An arginine stands on a helix of our target, the 50S ribosomal protein L7ae, putting a positive charge beside a patch of nonpolar side chains. Facing it is a 68-residue minibinder that makes contact through two helices. Every structure and every effect on binding described here comes from computation, not from experiment.

Target sequence: MRVSNLLSNLGLCRRAGKLEAGFDSVKQAVVNRLALLILYTEDLSDKTKKEILFLAGKYQIEAVLVPLTMDQVAQMLRKKIGVFAVTDQGFVTMLKKSLANLSDDQPQSEQSN

Starting binder: NNGPLTPAERRYLFELAEAFLKLAEDDGEFDGLTLRQLAKVLKQIVDTMGMDISLEDVLASMQEVINQ

Each trial makes one edit to the parent sequence, meaning the best design so far.

Is Y12V, in the binder's first helix, expected to gain or lose affinity?

Result: Expected to lose a great deal. Binder Tyr12 lies against the target's loop residue Asp88 and hydrogen-bonds to it. The variant has no reliable pose, but valine plausibly fails because it has neither the reach nor the hydroxyl.

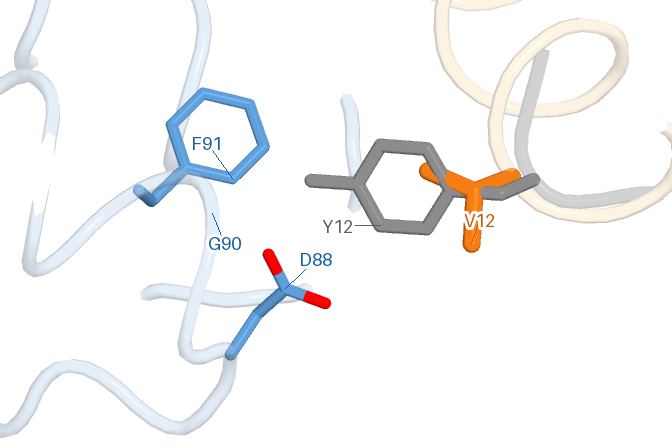
Y12V laid onto the parent's pose near target Asp88, Gly90 and Phe91, with the old side chain gray, the new one orange and target residues blue. Only one of the repeated predictions is pictured each time, with dashes for its possible hydrogen bonds; the text counts only contacts that most of the models share.

Where does D26K, further along that helix, land relative to the parent sequence?

Result: Below it in predicted binding. Binder Asp26 forms a salt bridge with target Arg15. Lysine presumably turns attraction into repulsion, although its placement is uncertain.

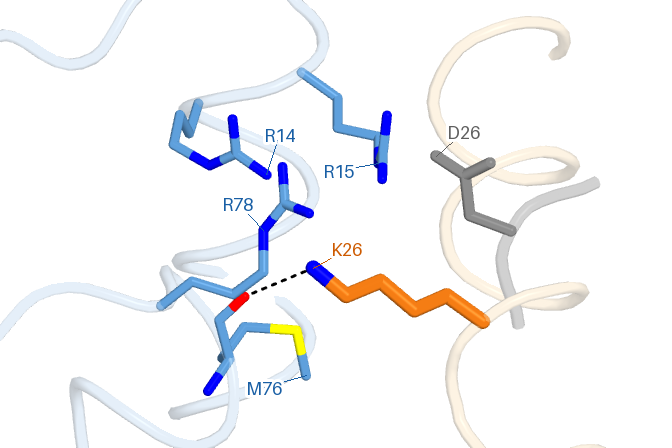
D26K with target Arg14, Arg15, Met76 and Arg78.

Could you say whether E15K, also in the first helix, favours binding?

Result: No, it is predicted to be very unfavourable. Binder Glu15 only grazes target Lys18, and the variant cannot be placed with confidence. Like charges may repel, but so faint a contact does not explain so large a loss.

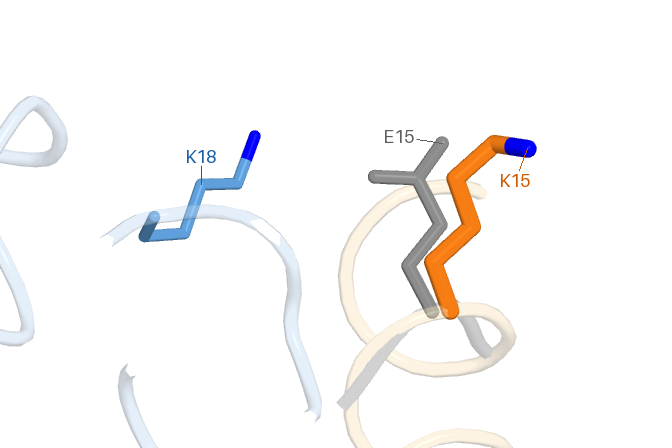
E15K laid onto the parent's pose beside target Lys18.

Will the target be bound less tightly after L16F, one position along?

Result: Yes, far less tightly, by prediction. Binder Leu16 nestles against target Leu12 and Phe91. No dependable pose emerges with phenylalanine; it is also nonpolar, but its broad, rigid ring may not fit.

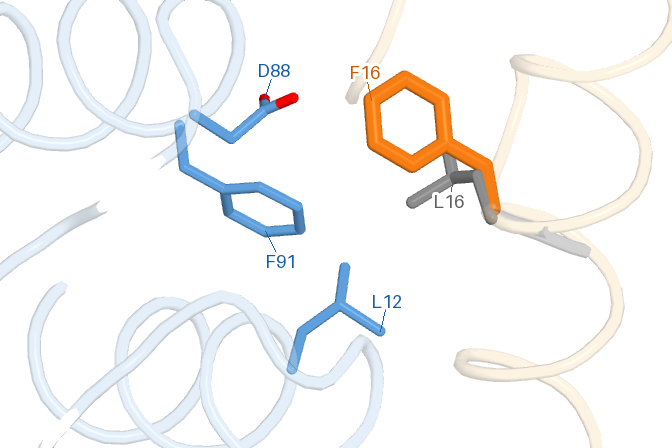
L16F laid onto the parent's pose near target Leu12, Asp88 and Phe91.

Is the effect of T48E, in the second helix, positive, negative or null for affinity?

Result: Positive, and predicted to be large. Binder Thr48 rests against target Met94 and Lys97, with a backbone hydrogen bond to the latter. Glu48 keeps both neighbours and gives up that bond. Its negative charge may complement Lys97, though no salt bridge appears. T48E joins the parent sequence.

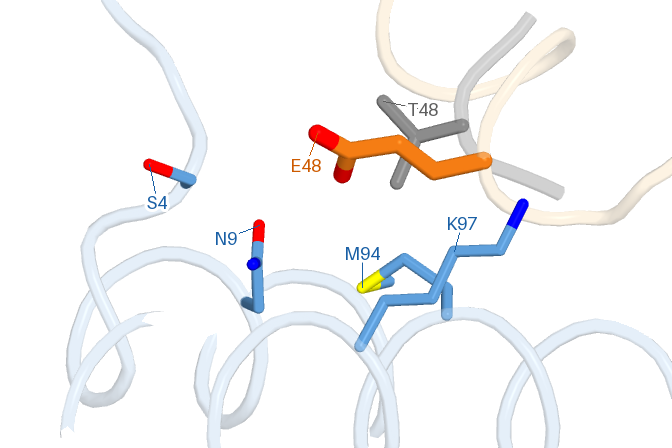
T48E with target Ser4, Asn9, Met94 and Lys97.

Is the Y12R variant predicted to bind more strongly?

Result: No, it is predicted to bind much more weakly. Binder Arg12 makes a salt bridge with target Asp88, but tyrosine's packing there disappears, and binder Leu16 loses touch with target Leu12. A charge pair apparently cannot replace the fit of the ring.

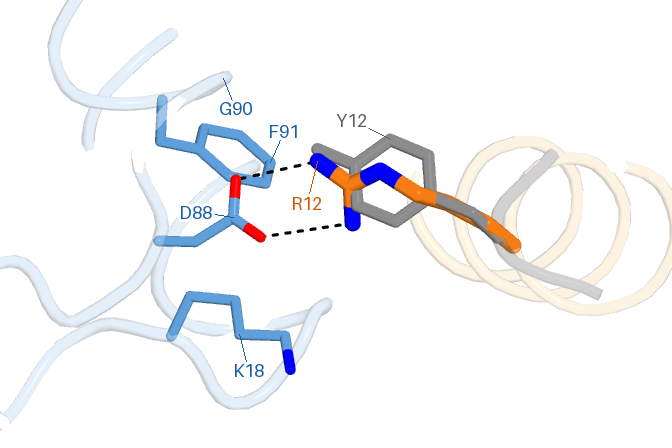
Y12R with target Lys18, Asp88, Gly90 and Phe91.

Would you expect L23I, in the first helix, to gain or lose affinity?

Result: It is expected to lose affinity. Isoleucine touches target Leu12 and Arg15, as leucine does, but binder Lys22 now brings its positive charge close to that arginine. This repulsion, or isoleucine's branching next to the helix backbone, may account for the loss.

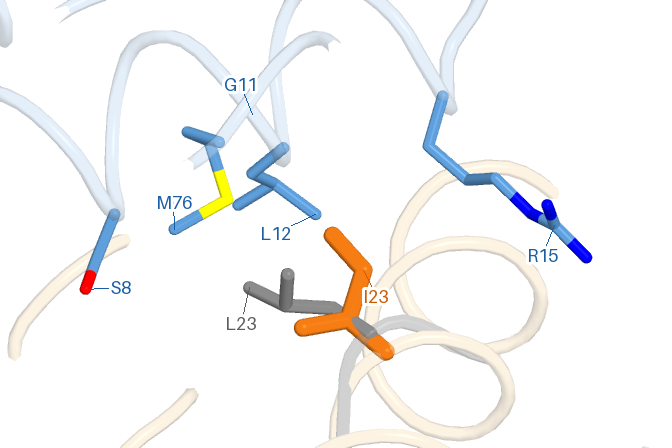
L23I with target Ser8, Leu12, Arg15 and Met76.

Where does M49Y, in the second helix, land against the parent sequence?

Result: Far below it in computed binding. Binder Met49 fits against target Gly90, Phe91 and Met94. Tyrosine yields no trustworthy pose, perhaps because a stiff ring cannot follow this surface as flexible methionine does.

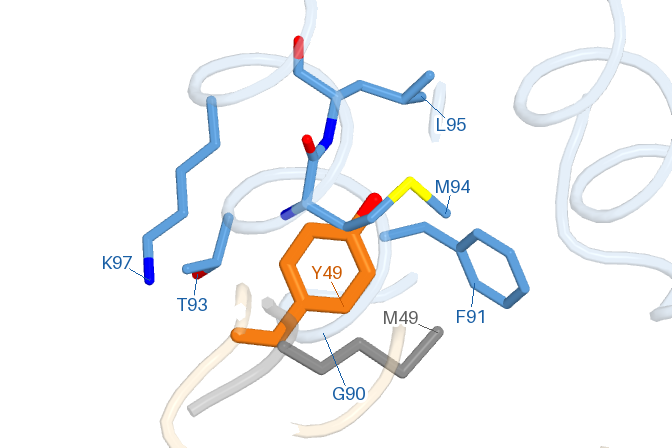
M49Y laid onto the parent's pose near target Gly90, Phe91 and Met94.

May I ask whether E48N is a favourable edit?

Result: No, the prediction is unfavourable. Binder Asn48 still meets target Met94 and Lys97, and even restores the backbone hydrogen bond to Lys97. Threonine and asparagine both make that bond and both trail glutamate, suggesting that charge or length matters more.

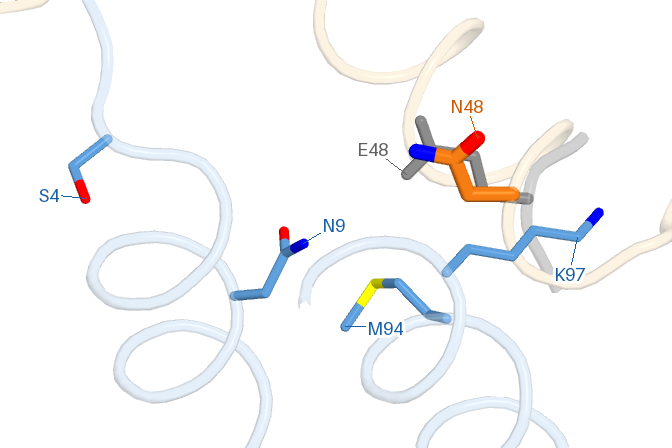
E48N with target Ser4, Asn9, Met94 and Lys97.

Will the target be held less tightly after A19M, in the first helix?

Result: Yes, much less tightly, as modelled. Binder Ala19 sits against target Arg15 and Ala16; methionine keeps only Ala16, and the binder shifts. Its Leu16 leaves target Leu12 and Phe91, and its Asp26 loses the bridge to Arg15. Binder Asp27 takes over that bridge and binder Ile45 reaches target Met94, evidently without making up the loss. The extra bulk seems to lever the helix out of place.

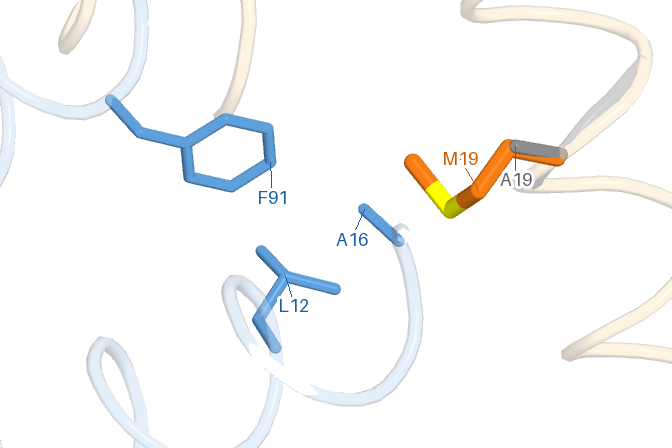
A19M, with the old binder laid onto the new pose, near target Leu12, Ala16 and Phe91.

Does L16I have a positive, negative or null effect on affinity?

Result: The predicted effect is negative. Binder Ile16 keeps target Phe91 but loses target Leu12, while binder Glu15 gains a salt bridge with target Lys18. Leucine's shape, spanning both nonpolar partners, appears to be worth more than that bridge.

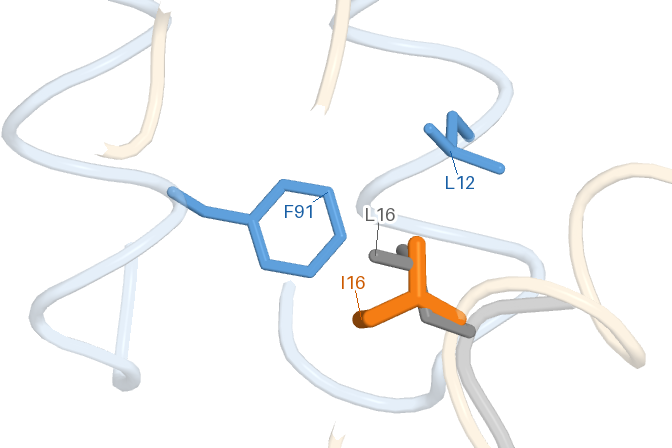
L16I with target Leu12 and Phe91.

Should we expect A19R to bind more strongly?

Result: No, we should expect far weaker binding. Alanine's methyl group tucks against target Arg15 and Ala16, whereas the variant finds no convincing pose. As with methionine, crowding is a likely cause, perhaps compounded here by like charges.

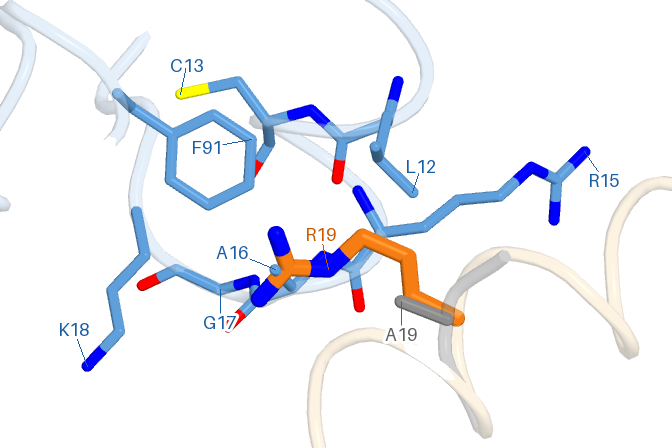
A19R laid onto the parent's pose near target Leu12, Arg15, Ala16 and Lys18.

Is E48F predicted to raise or lower affinity?

Result: Predicted to lower it sharply. Binder Glu48 lies along target Met94 and Lys97. Phenylalanine's contacts cannot be reliably assigned, but it adds bulk and removes the charge that probably suits the lysine.

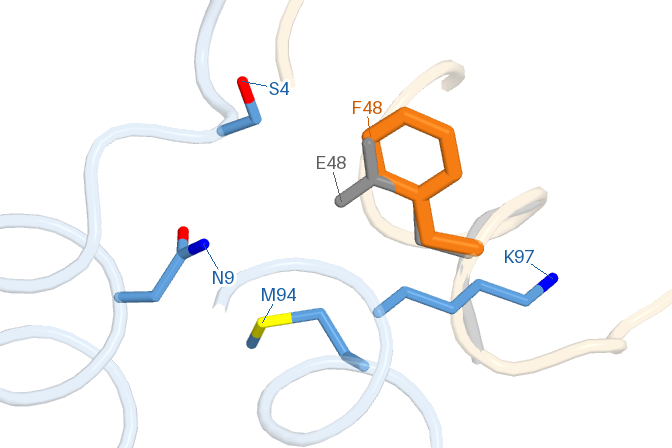
E48F laid onto the parent's pose near target Met94 and Lys97.

Where does D26Q stand relative to the parent sequence?

Result: Below it in modelled affinity. Binder Asp26 both touches and salt-bridges target Arg15. Gln26 offers only a hydrogen bond, and binder Leu23 loses contact with the same arginine. Together with D26K, this suggests that the position needs negative charge, beyond mere polarity.

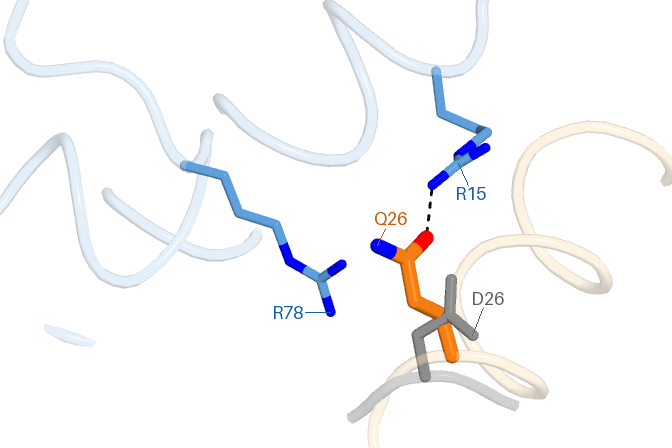
D26Q with target Arg15 and Arg78.

Could you tell me whether K22D, in the first helix, favours binding?

Result: Yes, it is predicted to be favourable. Binder Lys22 leans on target Arg15, positive beside positive. Asp22 forms a salt bridge instead, giving the arginine a second acidic partner one turn from binder Asp26, which probably explains the gain. K22D joins the parent sequence.

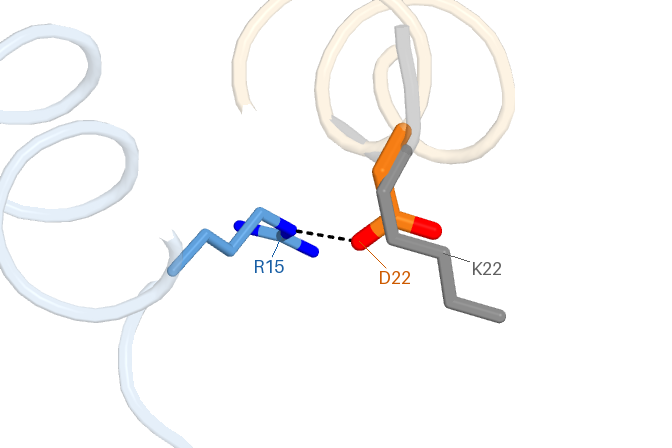
K22D with target Arg15.

Will binding be less tight after L16S?

Result: Yes, it is computed to be far less tight. Binder Leu16 covers target Leu12 and Phe91. Small, polar serine would presumably leave them poorly covered, though there is no firm pose to confirm it.

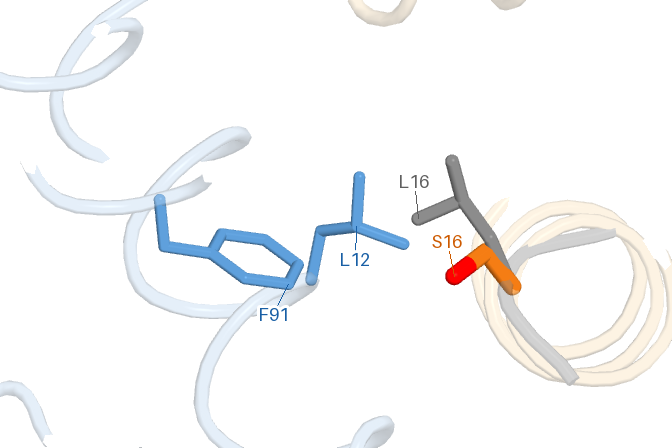
L16S laid onto the parent's pose near target Leu12 and Phe91.

Is the effect of M49Q on affinity positive, negative or null?

Result: Strongly negative, by prediction. Binder Gln49 keeps target Met94 but trades Gly90 and Phe91 for Lys97, and the binder moves. Its Tyr12 abandons target Asp88 for Gly90 and Phe91, its Glu48 loses target Met94, and its Glu15 gains a salt bridge to target Lys18. Glutamine resembles methionine in length, so its polar tip is the likely mismatch.

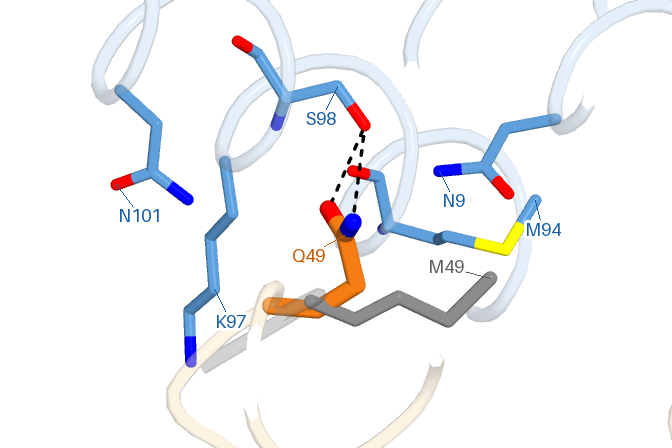
M49Q, with the old binder laid onto the new pose, near target Asn9, Met94 and Lys97.

The best design overall is T48E+K22D, predicted to bind far better than the starting binder, with a confidently modelled interface.

Final binder: NNGPLTPAERRYLFELAEAFLDLAEDDGEFDGLTLRQLAKVLKQIVDEMGMDISLEDVLASMQEVINQ

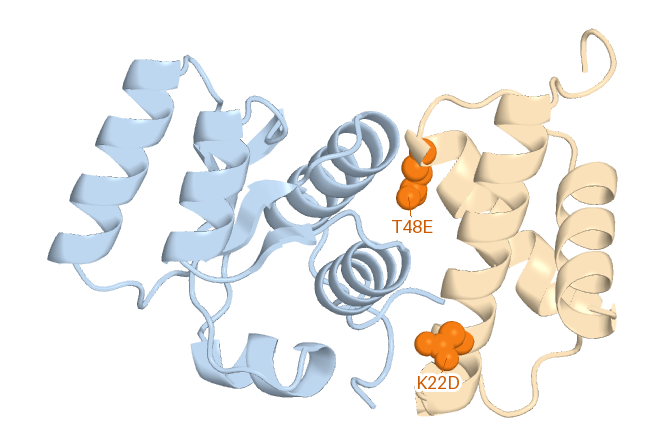
The final complex, with the target pale blue, the binder pale orange, and binder Asp22 and Glu48 as orange spheres.

What, then, does this target want? The predictions favour acidic side chains near its positive charges: binder Asp22 and Asp26 for target Arg15, and binder Glu48 beside target Lys97. They favour a closely fitted nonpolar core, with binder Leu16, Leu23, Ile45 and Met49 together covering target Leu12, Phe91 and Met94, although Ile45 itself goes untested. They also favour a small alanine at binder position 19 and a tyrosine at position 12 to meet target Asp88.

On the binder, they argue against lysine at 15, 22 or 26, bulk at 19, isoleucine at 16 or 23, aromatic or polar replacements at 16 and 49, and loss of the negative charge at 26 or 48. A new salt bridge appears to help when the surrounding packing survives, and not when it comes at that packing's expense.